The target was an AlpA family transcriptional regulator from Sutterellaceae, or possibly one domain of it. The binder was an antibody Fv, numbered sequentially along each chain. All structures were predicted, and all binding outcomes were computed from them rather than measured.

Target sequence: MRKRDRTIPPLGLLMVDVKEAAAMLSIGESTVWKKVKEDPSFPRPVRLSPKCTRFKVDDIRKWVKSVGTGVSA

Starting design: VH: EVQLVESGGGLVQPGGSLRLSCAASGYTFNLYSIHWVRQAPGKGLEWIGGIFTPFKDTIFSPKFKGRFTISADTSKNTAYLQMNSLRAEDTAVYYCARVNILIGFDYWGQGTLVTVSS VL: DIQMTQSPSSLSASVGDRVTITCRASSSVSYFFFHWYQQKPGKAPKLLIYSASLLYSGVPSRFSGSRSGTDFTLTISSLQPEDFATYYCQQSSSGPTFGQGTKVEIK

A model of the two together, with the target as the first chain:
Amino acid sequence: MRKRDRTIPPLGLLMVDVKEAAAMLSIGESTVWKKVKEDPSFPRPVRLSPKCTRFKVDDIRKWVKSVGTGVSA
Amino acid sequence: EVQLVESGGGLVQPGGSLRLSCAASGYTFNLYSIHWVRQAPGKGLEWIGGIFTPFKDTIFSPKFKGRFTISADTSKNTAYLQMNSLRAEDTAVYYCARVNILIGFDYWGQGTLVTVSS
Amino acid sequence: DIQMTQSPSSLSASVGDRVTITCRASSSVSYFFFHWYQQKPGKAPKLLIYSASLLYSGVPSRFSGSRSGTDFTLTISSLQPEDFATYYCQQSSSGPTFGQGTKVEIK
């Protein structure tokens, strides 16, 4: 797919913070962290720096598909 | 064909309760969230809350938390909005909408009218 | 909670006019989480533009969207009779919030 001249990252490179991830999933931020801790299949956070943690949008998309169809990733 | 159909609206007295239904068809229900949005006559769109249907986790606008609850029955492909302690200012058309995590509120129902009046 | 402020609240225009609607977010919203909706009287809203600038399926190319900082703009390059409607912006990077709407009326 052809990208515009403006810098729009490919979906597979797009990252979001925990607040944005929670909003995407329609769940609370604390639920995101609970899932990270308790569910090995939930998207793993990417630590960009000691104070900067992100989630890959593509991982979120894949996880939603896995949960929604009942097929483990 | 993706369809969302709201039902359960009607006339209710102040202080009363009402449960709205959002019946979904034409897609895999558990892949999406369902959100409720209302619109008072002549006014704008107001987000109420949403549910991620396979987990039954909910989020709410602070305005509605405590009076309204959202649930889903995945065996019936249906989401619900339970409204309690209704007031005149809750008079509105209530929409349900499907949320695509990559795009937004991509499909909406036709709305169901709730009138709160003595 | 991110407030979305649209301007103008209403406008009158003629068929063929270029129409611009602006939506300002009270804090930073990524383009990915910004959307525009069209609503005609008595009908549910319809998704028009997602991720600030991408046209949803079936939306005519006369519609376009852009972002500059916290300001988002919807443009209709040549207004058609079927474009008289109310337009709402929306952010979804947190609990979703809508702008108050912009009613586009025939002059």

The site comprised a hydrophobic stretch near the target's N terminus (I8 to V16), a helix carrying E20, A23 and M24, the following loop at S26 and I27, and a later helix (I60 to K65) leading into V67 and G68. Initially, VL lay against the N-terminal stretch and the E20 helix, while VH covered the loop and the later helix. Binder residues are marked VH or VL. Each variant was built on, and compared with, the best design so far, termed the reference.

## Variant 1

VH L31H/F55L was predicted to favor complex formation. In CDR-H1, VH L31 had only packed against target K65 and G68, whereas histidine hydrogen-bonded to the backbone of both, plausibly satisfying polar groups exposed at the helix end. In CDR-H2, VH L55 kept the phenylalanine's contacts with target K35 and W63. VH F52 also gained target I27, and VH D57 gained target T31. Neither substitution was tested alone, and both entered the reference.

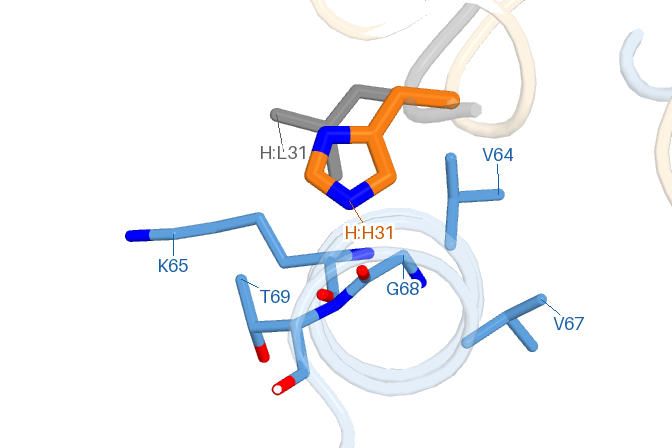
VH L31H near target V64, K65, V67 and G68, with the old side chain gray, the new one orange and target residues blue. The close-ups each come from a single predicted structure, whose polar contacts are dashed; the discussion ignores those that don't recur across predictions.

## Variant 2

VH F52L/VL S30L came with a large predicted loss in binding. VH F52, in CDR-H2, had bridged target I27, W63 and V64, while VL S30, in CDR-L1, only grazed target E20. The variant could not be placed reliably on the target. Removal of the well-packed ring was the likelier cause, although the pair did not establish this.

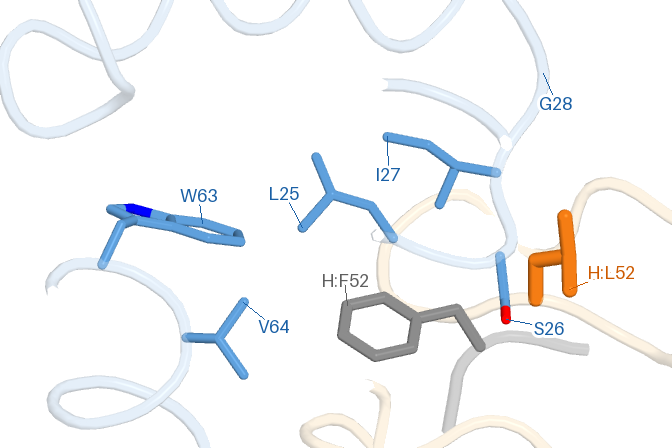
VH F52L beside target I27, W63 and V64.

## Variant 3

The modelled effect of VH P54L was strongly unfavorable for binding. The proline had rested against target V67, and with leucine no dependable binding mode emerged. Both side chains are hydrophobic, so proline's compactness or its restraint of the CDR-H2 backbone probably mattered.

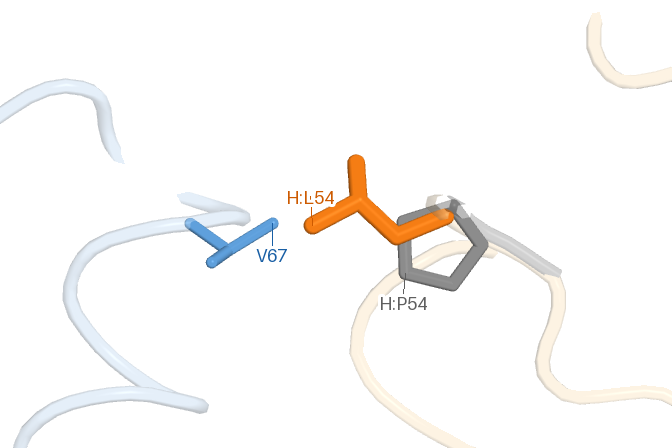
VH P54L near target V67, with the variant laid onto the earlier design's pose.

## Variant 4

For VH V99K, the computed effect on binding was favorable. This CDR-H3 valine had made no consistent contact with the target, but lysine hydrogen-bonded to the backbone of target A23 and M24. These residues lie near the C-terminal end of a helix, where free carbonyl oxygens would suit a long, positively charged donor. The substitution was carried forward.

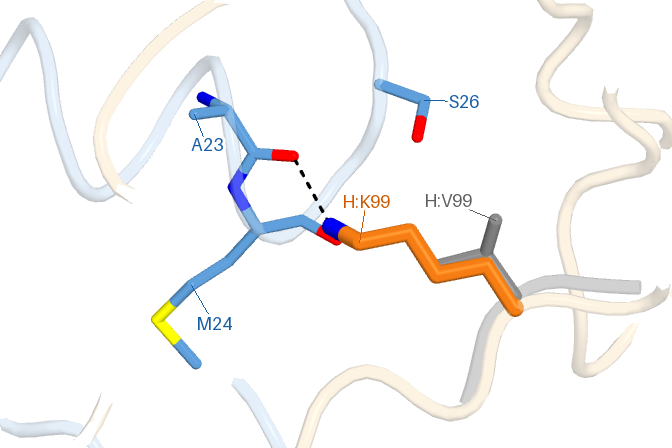
VH V99K near target A23, M24 and S26.

## Variant 5

After VL S30N/F33Y, the modelled interface was much less stable. VL F33, in CDR-L1, had packed against target V16, E20 and M24, whereas VL S30 was peripheral. The variant's placement was uncertain. An added hydroxyl may have fitted poorly beside the nonpolar valine and methionine, but the asparagine could also have contributed.

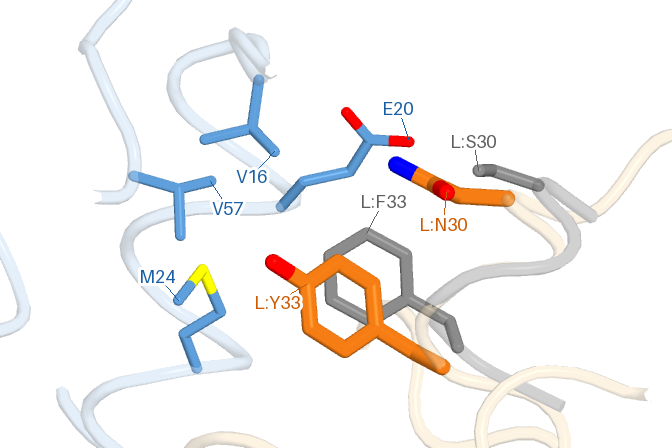
VL F33Y/S30N near target V16, E20 and M24, with the variant laid onto the earlier design's pose.

## Variant 6

With VL S92T, the binder was expected to bind about as well as before. Serine and threonine at this CDR-L3 position both only brushed target A23, so the extra methyl group added little. VH K99 lost its hydrogen bond to target A23, suggesting that this bond was dispensable. The reference was unchanged.

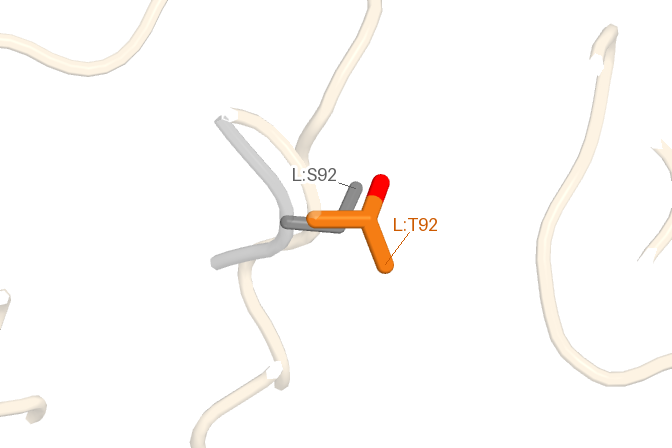
VL S92T, with no target residue close enough to be drawn.

## Variant 7

VH S33L/VL S94I was predicted to disfavor complex formation strongly. VH S33, in CDR-H1, had hydrogen-bonded to target S26; leucine could only pack against target L25 and S26. VH K99 also lost its bond to target M24, and nearby hydrophobic contacts were rearranged. VL position 94, in CDR-L3, stayed at the fringe of target A23. Bulk at VH 33 therefore seemed the likelier problem, disrupting a polar cluster.

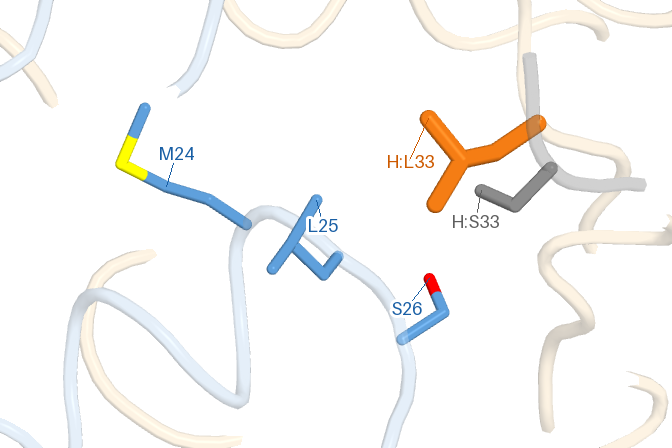
VH S33L beside target M24, L25 and S26.

## Variant 8

VH H31I/VL S30P led to a loss in predicted binding. The histidine had packed against target V64 and K65 and hydrogen-bonded to the K65 backbone. Isoleucine packed against target V64 and G68 but, lacking a polar side chain, did not keep that bond. VL P30 remained marginal to target E20, and packing elsewhere was both gained and lost. The missing bond offered a plausible explanation, though proline may also have altered CDR-L1.

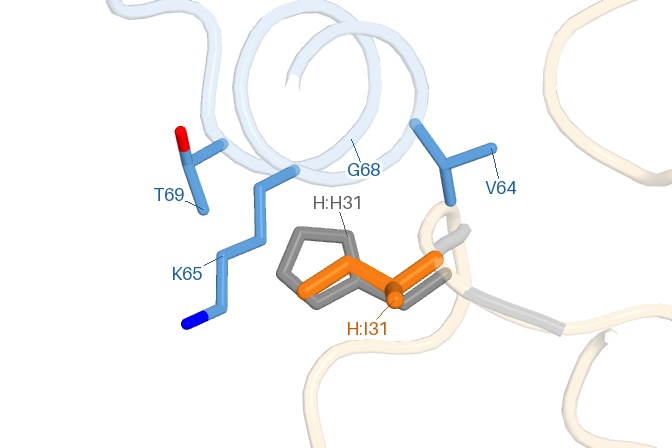
VH H31I near target V64, K65 and G68.

## Variant 9

VH N30E/S33N was highly unfavorable for modelled binding. Asparagine at VH 33 touched target S26 without reproducing the serine's hydrogen bond, and the binder shifted on the target. VH E30, like the CDR-H1 asparagine it replaced, made only glancing contact near target V67. Together with variant 7, this suggested that VH 33 needed small size as well as polarity, although neither variant isolated it.

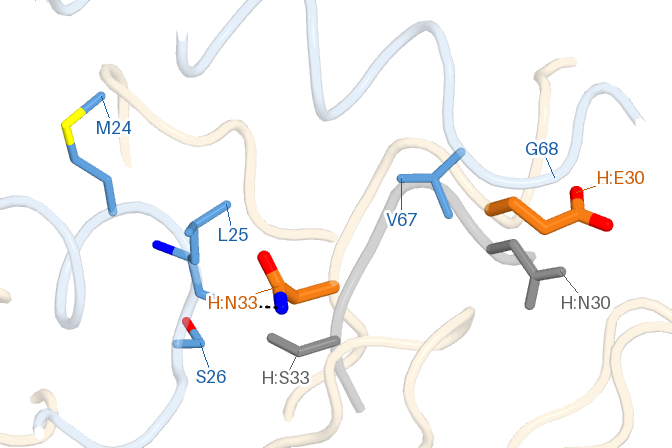
VH S33N/N30E near target S26, V67 and G68.

## Variant 10

VL F33I/S92N had essentially no effect on computed binding. Isoleucine gave up the ring's packing against target V16, E20 and M24, only skimming A23 and M24, while VL N92 remained marginal to target A23. Meanwhile, VH L55 gained target I27 and W63, and VH K99 hydrogen-bonded to target S26, possibly in compensation. An aromatic ring at VL 33 thus appeared nonessential. Neither substitution was retained.

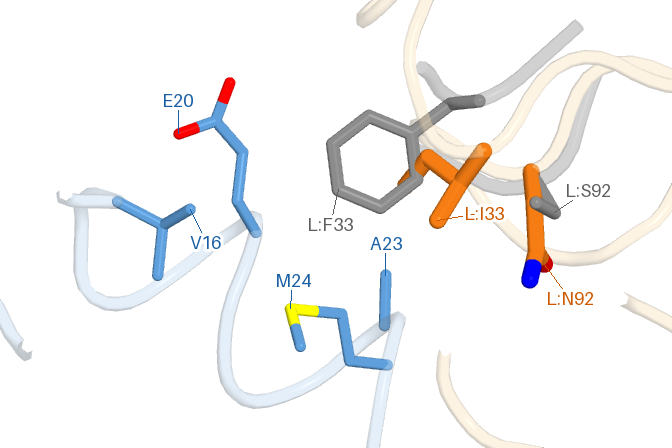
VL F33I/S92N near target V16, E20, A23 and M24.

## Variant 11

VH P54L, now on the reference containing VH K99, left the predicted interface far less stable. As in variant 3, replacing the proline that lay against target V67 yielded no reliable placement. The lysine's additional bonding evidently could not offset the change in CDR-H2.

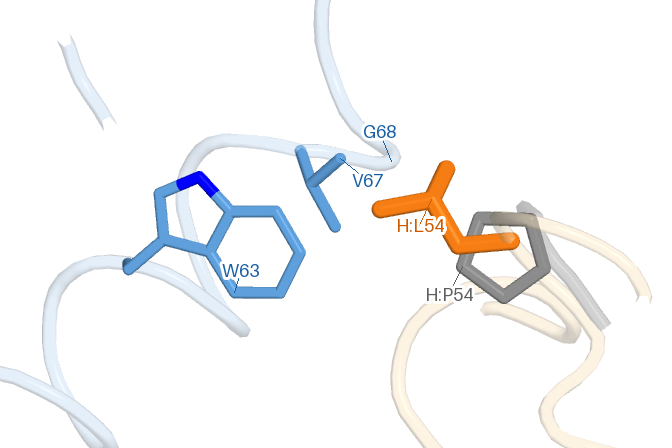
VH P54L near target W63, V67 and G68, with the variant laid onto the earlier design's pose.

## Variant 12

With VH F52L/VL S30P, the binder was expected to bind much worse. VH F52 had packed against target I27 and W63, and no convincing complex was obtained. VL S30P, at the edge of target E20, had been compatible with a defined complex in variant 8. Suspicion therefore fell mainly on VH F52L, which was shared with variant 2.

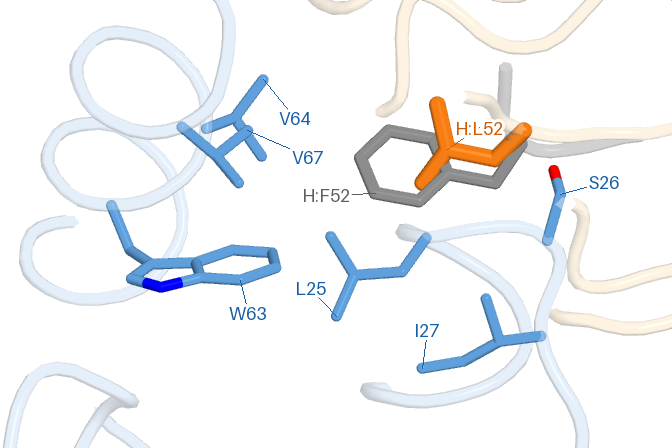
VH F52L near target I27, W63 and V64, with the variant laid onto the earlier design's pose.

## Variant 13

VH D57V/VL F33Y strongly disfavored complex formation in the prediction. VH D57, in CDR-H2, had packed against target I27 and T31 and hydrogen-bonded to T31 and the G28 backbone, bonds that a valine side chain cannot make. VL F33Y again added a hydroxyl to the ring facing target V16, E20 and M24. The binding mode became uncertain, and either substitution could have been responsible.

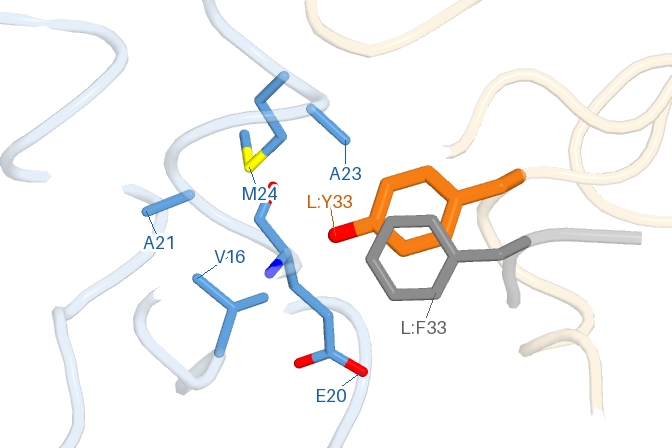
VL F33Y beside target V16, E20 and M24.

## Variant 14

VH H31Y/L55W produced a large loss in modelled binding. Tyrosine packed against target K65 and G68 without the histidine's backbone hydrogen bond. Tryptophan extended the leucine's contact with target K35 to I27, T31, F42 and W63, but VH D57 lost its bonds to target G28 and T31. The indole may have crowded out the aspartate, and its broader packing apparently did not make up for the lost polar contacts.

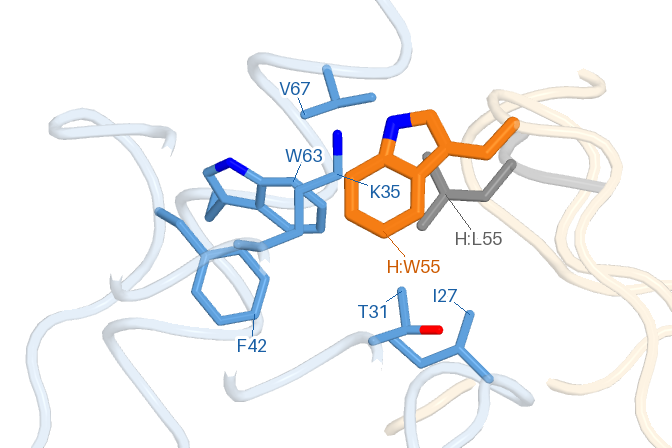
VH L55W among target I27, T31, K35, F42 and W63.

## Variant 15

The computed effect of VH F52I was markedly unfavorable for binding. Without the ring between target I27 and W63, the binder could not be positioned with confidence. This single substitution showed that the position was sensitive in itself. With both leucine variants, it suggested that a branched aliphatic side chain could not replace the flat aromatic surface.

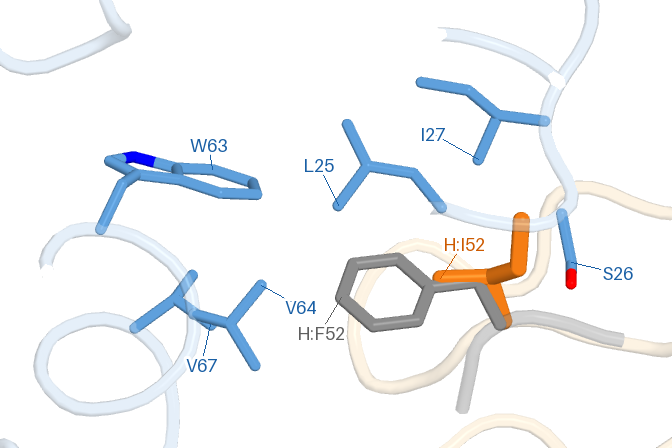
VH F52I near target I27, W63 and V64, with the variant laid onto the earlier design's pose.

## Variant 16

After VH N30I/T53P, the interface was predicted to be more stable. VH N30 had only grazed target V67 and G68, whereas isoleucine packed against V67, a suitably nonpolar partner. VH H31 gained packing and a backbone hydrogen bond at target V67, and VH L55 reached target I27. VH position 53 made no persistent contact before or after, though proline may have stiffened CDR-H2. The two contributions were not separated, and both substitutions were kept.

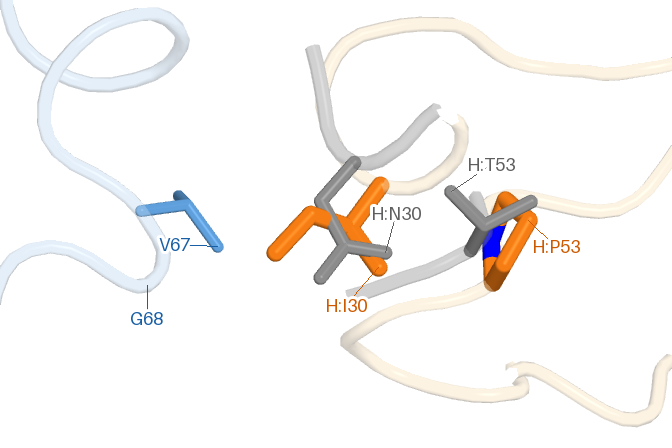
VH N30I/T53P near target V67 and G68.

## Final design and target preferences

The best design was variant 16, carrying VH N30I/L31H/T53P/F55L/V99K and an unchanged VL. Its interface was modelled with confidence, and its predicted binding was far better than that of the starting design.

Final design: VH: EVQLVESGGGLVQPGGSLRLSCAASGYTFIHYSIHWVRQAPGKGLEWIGGIFPPLKDTIFSPKFKGRFTISADTSKNTAYLQMNSLRAEDTAVYYCARKNILIGFDYWGQGTLVTVSS VL: DIQMTQSPSSLSASVGDRVTITCRASSSVSYFFFHWYQQKPGKAPKLLIYSASLLYSGVPSRFSGSRSGTDFTLTISSLQPEDFATYYCQQSSSGPTFGQGTKVEIK

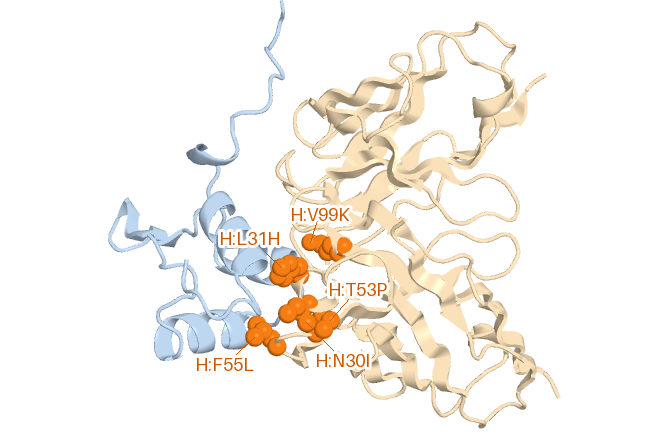
The final complex, with the target pale blue, the binder pale orange and side chains differing from the start as orange spheres.

The predictions favored a hydrophobic center with well-placed hydrogen bonds around it. The clearest preferences, each isolated by a single substitution, were phenylalanine at VH 52 against target I27 and W63, proline at VH 54 against target V67, and lysine at VH 99 reaching the target M24 backbone.

Paired substitutions pointed, less firmly, to histidine at VH 31 for the target K65 and V67 backbone, a small hydroxyl side chain at VH 33 for target S26, and aspartate at VH 57 for target G28 and T31. They also supported moderately sized aliphatic residues at VH 30 and 55, and proline at VH 53. VH H35, I59, I101 and L102 and VL Y31 and F32 contacted the target but were never varied.

The predictions argued against aliphatic replacements at VH 52, leucine at VH 54, larger residues at VH 33 and tryptophan at VH 55. VL 33 accepted isoleucine, but tyrosine there appeared only in much poorer variants, and peripheral VL changes brought no evident gain. Above all, the models disfavored trading an established hydrogen bond for extra bulk.